A histidine on one strand of the target offers a partner both a polar ring and a stretch of backbone for hydrogen bonding. Nearby, methionines and valines form a nonpolar patch bordered by charged residues. The target was a YbjN domain-containing protein from Gammaproteobacteria, possibly a single domain of it, and the minibinder, 63 residues long, met it with its second and third helices. Nothing was measured, and every structure and effect described here came from computational prediction.

The target sequence was: MQPNTPSDSPSPLEQYIEQLRAMEIDIEAMDAQAARIRQDHLEFVLVVATDEPAFFQLMLPGVWQAADAANRLLLLETANDVMNTLKAAKLVVHNEAVHVSVEQFVEGPDQGVALIPGLLELLKSAVAEFQERLGMGEAPRVH

The starting binder was: HPTRLDRLLDELEPEDRSFIEWLALRQGVDPRAFDDDNPDHQRVLRFLENVVEEFVLPQAARR

Predicted structure:
Amino acid sequence: MQPNTPSDSPSPLEQYIEQLRAMEIDIEAMDAQAARIRQDHLEFVLVVATDEPAFFQLMLPGVWQAADAANRLLLLETANDVMNTLKAAKLVVHNEAVHVSVEQFVEGPDQGVALIPGLLELLKSAVAEFQERLGMGEAPRVH
Amino acid sequence: HPTRLDRLLDELEPEDRSFIEWLALRQGVDPRAFDDDNPDHQRVLRFLENVVEEFVLPQAARR
């Protein structure tokens, strides 16, 4: 099952991958410390550093892109509103792009794996809420 | 004098550049203070290169 393991023991990330695949989550390694998860036409990045096995980062990049700085305040206000509404999710406005993530300290991979299915749903909800609020603030609704 | 990280970032579309810069920050490296000679920065760059190759570029090709 472990095609690119550098040692006899699986890395922290490899332990996540093995267990998440057993839960039928579509996950593939990209690096010794990063994997992509595909779900509902979205691609997430899971990062588990080998030297920080008690911490994971789950990211959904580029949920919004803006071409100019004039929209920055709107993006910041919308991201803040979503974070005030939802638990745990972080939304970051960086160079007029919006990225969504959650990061969690855990006792080990078993605990992290148990959290990830619910966190994937949380991140999808955060994206949907962000996009809906931004659409309401930018353009008239068409009827 | 562009750094090796600057060269990687210059090959990316703006939205992808934003993600990779953010990912660098999340790994403890400020892209504006990248030091080609710092071994910790070199390790993060290799990680970012793998994410670009395996995640960013395939998604960009599908756009």
């Amino acid at each position: 099952m472990q095609p690119n393991t550098p040692s006899d023991s699986p890395s922290p990330l490899e332990q996540y991958i093995e267990q998440l695949r057993a839960m039928e989550i579509d996950i593939e390694a990209m690096d010794a410390q990063a994997a992509r998860i595909r779900q509902d036409h979205l691609e997430f990045v899971l990062v588990v550093a080998t030297d920080e096995p008690a911490f994971f980062q789950l990211m959904l990049p580029g949920v919004w892109q803006a071409a100019d700085a004039a929209n920055r305040l709107l993006l910041l206000e919308t991201a803040n509103d979503v974070m005030n509404t939802l638990k745990a999710a972080k939304l970051v406005v960086h160079n007029e792009a919006v990225h969504v993530s959650v990061e969690q300290f855990v006792e080990g991979p078993d605990q992290g794996v148990a959290l990830i299915p619910g966190l994937l749903e949380l991140l999808k909800s955060a994206v949907a809420e962000f996009q809906e609020r931004l659409g309401m603030g930018e353009a008239p609704r068409v009827h | 004098h562009p750094t090796r990280l600057d060269r990687l970032l210059d090959e990316l579309e703006p939205e992808d550049r934003s993600f990779i810069e953010w990912l660098a920050l999340r790994q403890g490296v400020d892209p504006r203070a990248f030091d080609d000679d710092n071994p910790d920065h070199q390790r993060v760059l290799r990680f970012l290169e793998n994410v670009v190759e395996e995640f960013v570029l395939p998604q960009a090709a599908r756009r």

Each trial altered the current lead, the best design up to that point, and was judged against it. All substitutions were in the binder, and target residues are identified as such.

The first trial, F19W, enlarged a ring in the second helix that rested against target V45, P61 and H99. With this substitution the complex was predicted to be less stable, and the starting design remained the lead. Tryptophan touched the same residues, so the contacts did not explain the loss, although its bulk may have fitted less comfortably.

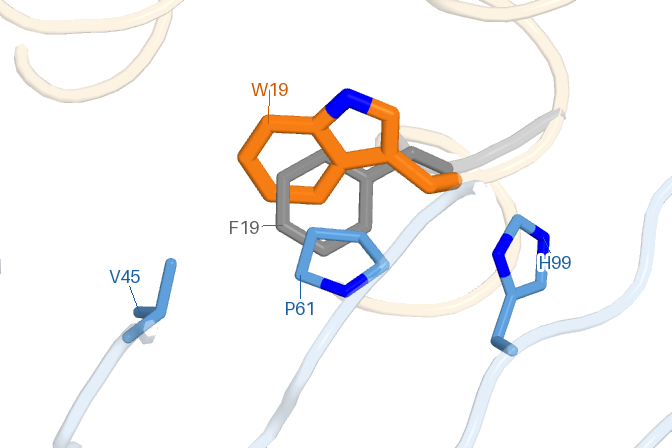
F19W beside target V45, P61 and H99, with the old side chain gray, the new one orange and target residues blue. Each close-up shows one of several predicted models, with close polar atoms joined by dashes; the text goes by what most predictions agree on, which may be fewer bonds.

R62E reversed a charge at the end of the third helix, where arginine formed a salt bridge with target E43. Predicted affinity was maintained, and the substitution was not kept. The glutamate made no lasting contact, suggesting that this terminal bridge contributed little.

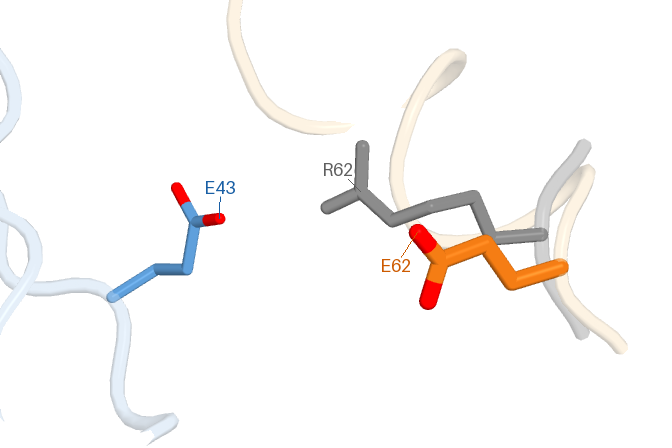
R62E and target E43.

The next trial paired E15S with Q59R. E15, in the second helix, lay against target Q65, and Q59, in the third, against target E43. The predicted effect was stronger binding, and the pair entered the lead. S15 added a backbone hydrogen bond to target Q65, while R59 stayed against target E43 and hydrogen-bonded to the backbone of target P61. Either bond, or the positive charge beside a glutamate, could have helped.

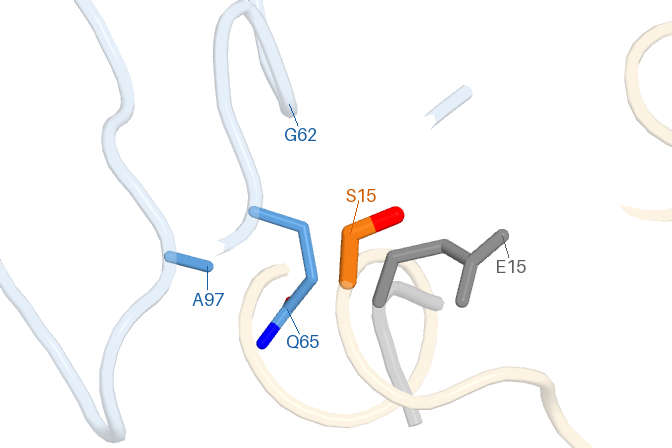
E15S with target G62, Q65 and A97.

F55Y added a hydroxyl to a third-helix ring surrounded by target M30, R36, E43, V45 and P61. The variant was predicted to be an equivalent binder and was set aside. Tyrosine preserved the packing and hydrogen-bonded to the backbone of target E43, while binder R59 exchanged its bond to target P61 for a salt bridge with target E43. The site apparently accepted a hydroxyl without rewarding it.

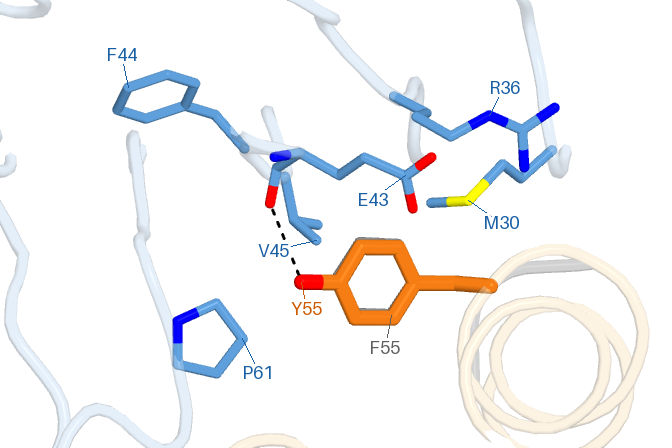
F55Y among target M30, R36, E43, F44, V45 and P61.

S15M, L25K and R59F were then introduced together. S15 had bonded to target Q65, L25 had grazed target H94, and R59 had engaged target E43 and P61. Modelled binding fell far below that of the current lead, which stood. M15 packed against target G62 and Q65, and K25 hydrogen-bonded to target H94, but the bonds from positions 15 and 59 disappeared. F59 also put an uncharged ring against target E43. These changes plausibly outweighed the gains, though none was tested alone.

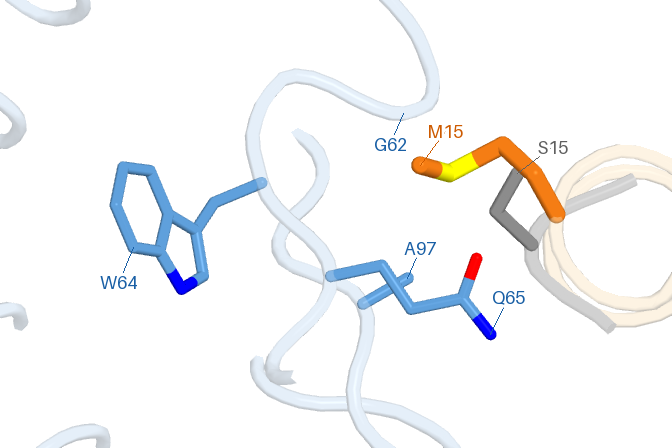
S15M with target G62, W64, Q65 and A97.

Another trial combined P14N, S15I and N50D. At the start of the second helix, P14 brushed target Q65 and S15 bonded to it, while N50 in the third helix hydrogen-bonded to target D31. The combination was predicted to improve binding and became the lead. I15 retained the backbone bond and added packing against target G62, a possible source of the gain. N14 remained marginal, and D50 traded a hydrogen bond for a like charge near target D31, so not every substitution need have helped.

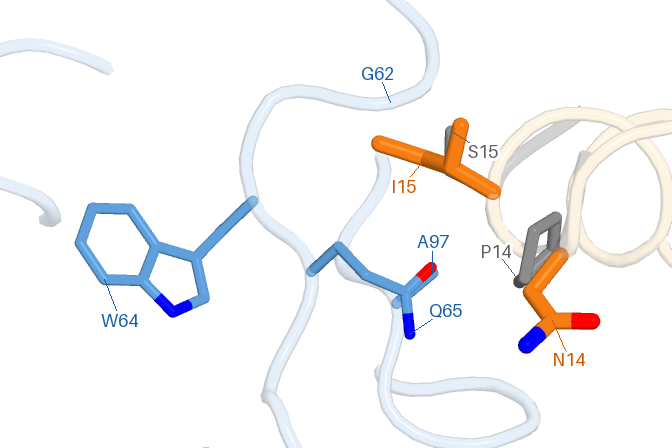
S15I and P14N with target G62, W64, Q65 and A97.

N14H, S18I and F55L altered, respectively, the slight contact with target Q65, a serine hydrogen-bonded to target H94 and H99, and the ring beside target M30 and V45. The resulting complex was predicted to be far less stable, and the lead was unchanged. No reliable binding arrangement emerged. Isoleucine lacks the serine hydroxyl and leucine covers less surface than phenylalanine, so either could have been responsible.

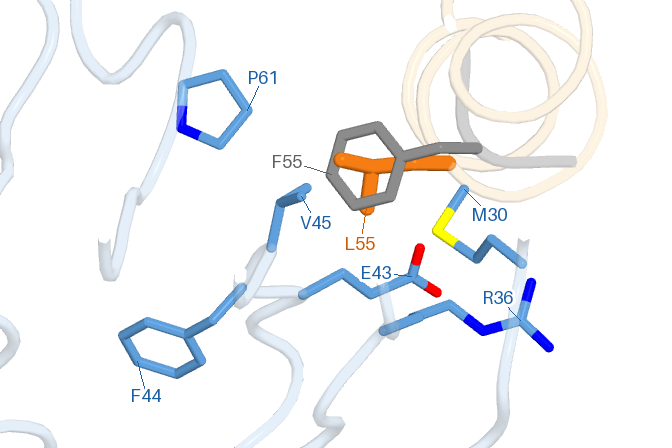
F55L with target M30, R36, E43, F44, V45 and P61.

V51I lengthened a third-helix side chain that only skimmed target A34. Computed affinity stayed about level, and valine was retained. Isoleucine reached target M30, but this extra nonpolar contact was apparently too small to matter.

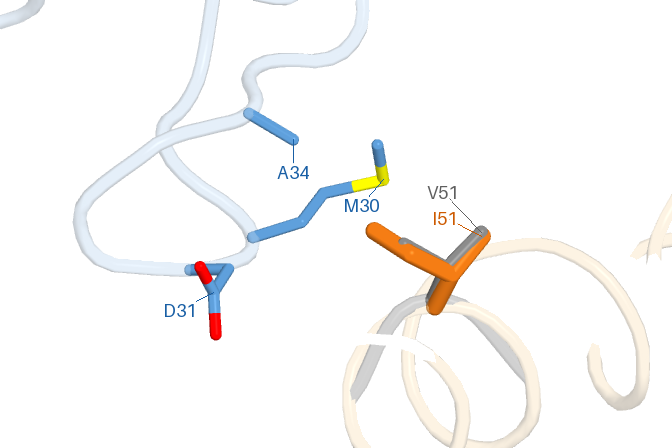
V51I near target M30, D31 and A34.

I15V, L23I and F55P came next. I15 sat against target G62 and Q65, L23 in the second helix against target M59, and F55 in its niche beside target V45. Binding was predicted to become much weaker, and the set was discarded. The binder could not be placed with confidence. Proline both removes the aromatic ring and disrupts helical hydrogen bonding, making it a likely cause, though the other substitutions may have contributed.

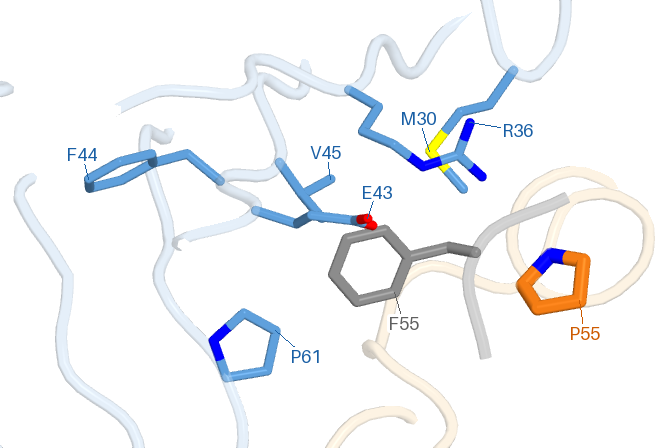
F55P with target M30, R36, E43, F44, V45 and P61.

R59E reversed the charge of an arginine that, in the current lead, formed a salt bridge with target E43. The prediction was an impaired binder, so arginine stayed. E59 still lay against target E43, presumably replacing attraction with repulsion. Unlike the glutamate tried at position 62, it remained in contact with the opposing acid.

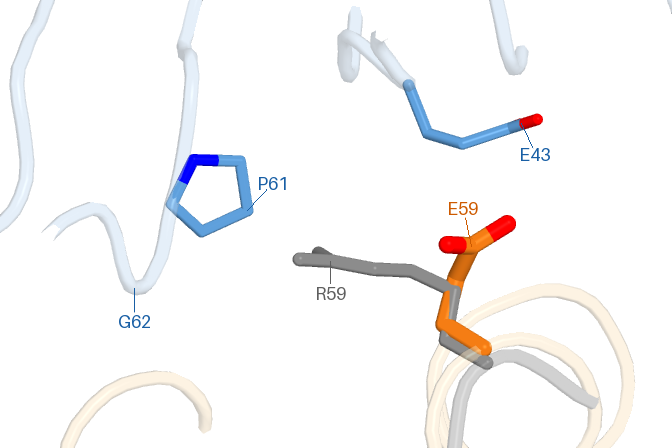
R59E with target E43, P61 and G62.

N14Q extended the amide that just reached target Q65. Predicted binding was flat relative to the current lead, which was kept. Glutamine made fuller contact with target Q65, but packing at this edge seemed to count for little.

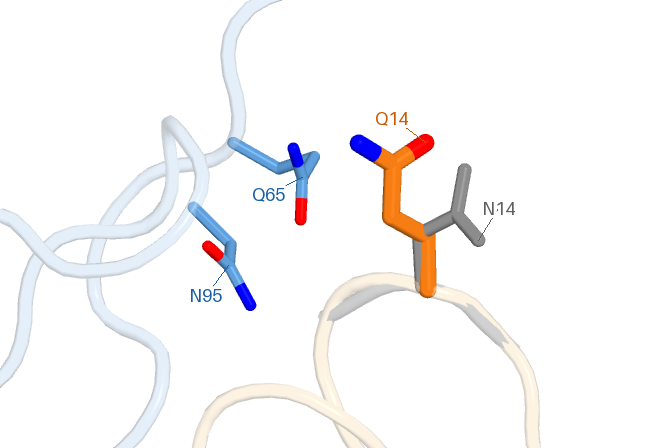
N14Q near target Q65 and N95.

E21D and L23D both fell in the second helix, where E21 lay against target H94 and hydrogen-bonded to target N95, and L23 touched target M59. The pair was predicted to impair binding severely and was dropped. No dependable pose was found. D21 may have been too short to reach its partners, and D23 would have brought charge to a nonpolar contact. Aspartate also favors helices less than either original residue.

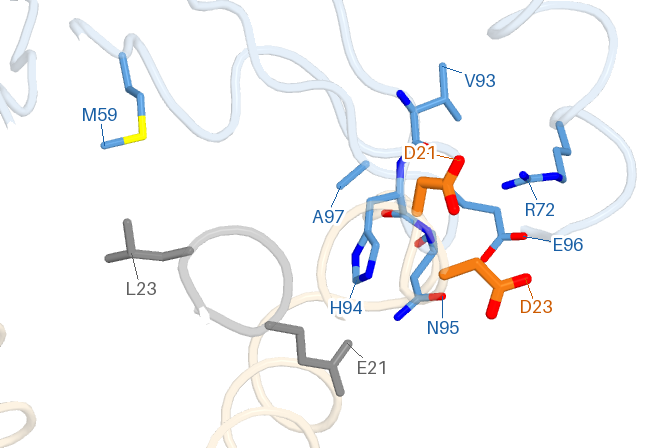
E21D and L23D, overlaid on the earlier design's pose, with target M59, H94, N95 and neighboring residues.

F19W was then tried in the current lead, where F19 touched target V45 and P61. This time the complex was predicted to be far less stable, and phenylalanine stayed. The binder shifted, placing W19 against target M30, A34, V45, V47 and M59. Binder W22 lost contact with target S101, and binder R59 its packing against target E43. Taken together, the two tryptophan trials suggested that the larger ring suited the original position poorly.

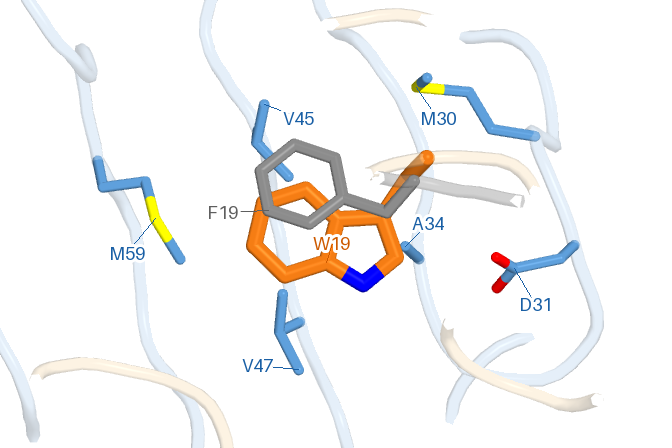
F19W with target M30, D31, A34, V45, V47 and M59, the old binder overlaid on the new pose.

S18N and E21Y changed the residues that hydrogen-bonded to target H94 and H99, and to target N95, respectively. Predicted affinity decreased sharply, and neither was adopted. N18 lay against target N95 and A97, and Y21 against target H94, but the hydrogen bonds were gone. Packing apparently could not replace this polar network, although the two effects were not separated.

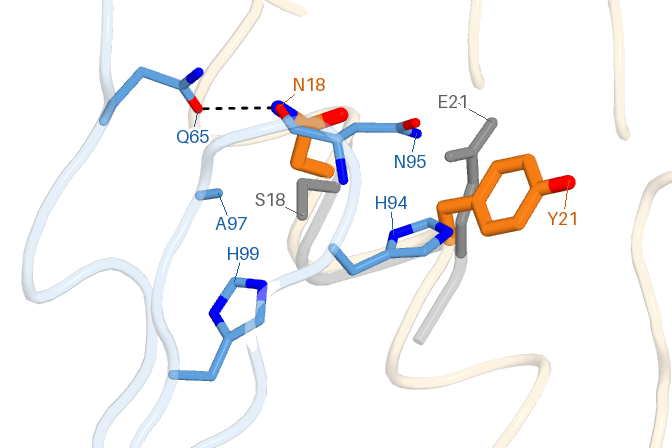
S18N and E21Y with target Q65, H94, N95, A97 and H99.

R26H, F47D and D50Y spanned both contacting helices. R26 formed a salt bridge with target E103 near target K90, F47 covered target D31, Q33, A34 and V47, and D50 adjoined target D31. The expected effect was much weaker binding, leaving the lead in place. The variant had no trustworthy pose. Losing the salt bridge, or replacing a ring with an acid beside target D31, could have accounted for this, and the role of Y50 was unresolved.

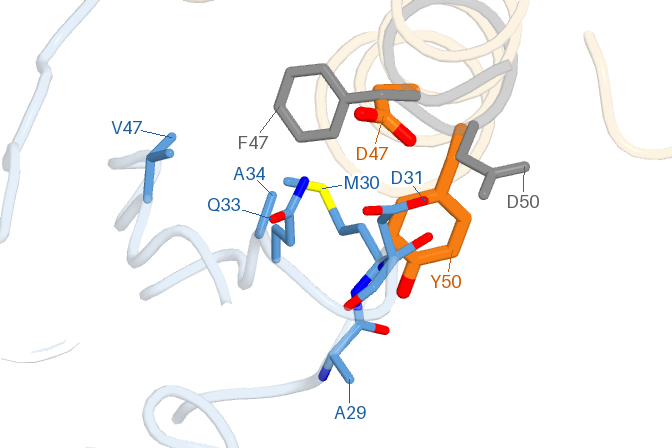
F47D and D50Y, overlaid on the earlier design's pose, with target M30, D31, Q33, A34 and V47.

V44L enlarged a third-helix residue that had no persistent contact with the target. The variant was predicted to be an improved binder and became the lead. L44 did not engage the target either, but binder R26 gained a backbone hydrogen bond to target Q57 and packing against target M59. The effect was probably indirect, perhaps through a more stable helix or adjusted packing within the binder.

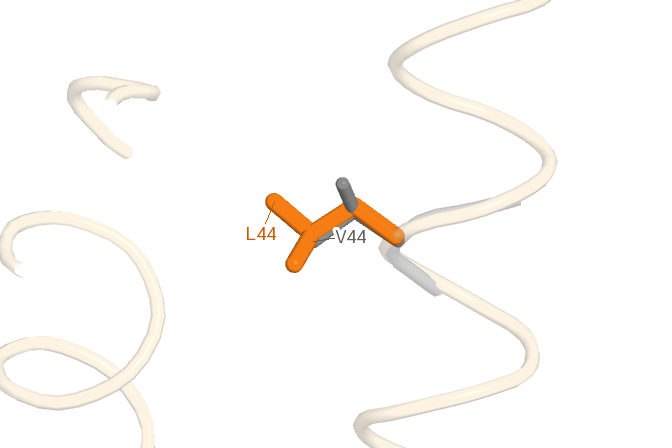
V44L, with no target residue close enough to be drawn.

F55V put a small branched side chain in place of the ring touching target M30, R36, E43, V45 and P61. Computed binding dropped far below that of the current lead, and F55 was retained. Valine reached only target M30 and V45. Although binder R59 regained its bond to target P61, binder E54 lost its backbone bond to target R36, and binder R26 and F47 lost packing against target M59 and Q33, respectively. The ring thus appeared to fill its own site and steady the surrounding interface.

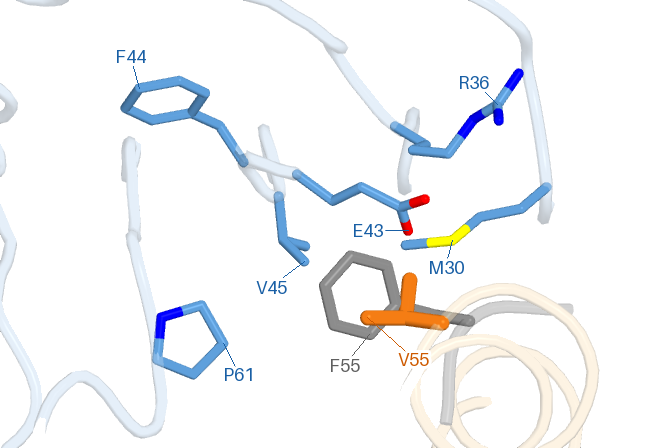
F55V with target M30, R36, E43, F44, V45 and P61.

The best design overall carried P14N, E15I, V44L, N50D and Q59R. It was predicted to bind far better than the starting design, with a confidently modelled interface.

Its sequence was: HPTRLDRLLDELENIDRSFIEWLALRQGVDPRAFDDDNPDHQRLLRFLEDVVEEFVLPRAARR

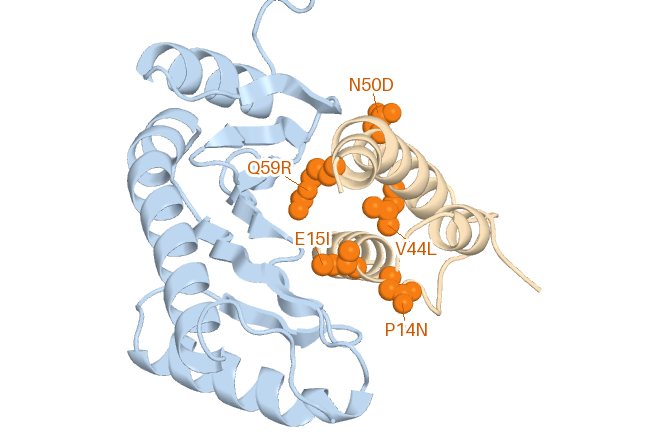
The whole final complex, with the target pale blue, the binder pale orange and side chains that differ from the start as orange spheres.

For this target, the predictions favored an aromatic ring at binder position 55, either phenylalanine or tyrosine, and phenylalanine over tryptophan at 19, both beside target V45 and P61. W22 and L23 covered target M59, and F47 covered target A34 and V47, although W22 was never varied and the others changed only in combinations. Evidence from combinations likewise favored serine at 18 and glutamate at 21 for hydrogen bonds around target H94, arginine at 26 facing target E103, and isoleucine at 15 against target Q65. Arginine suited position 59 beside target E43, and leucine at 44 helped from outside the interface, while positions 14, 51 and 62 tolerated the single substitutions tried. The predictions argued against shrinking the ring at 55, enlarging the one at 19, placing an acid at 59, and combinations that put charge on nonpolar contacts or removed the hydrogen bonds around target H94.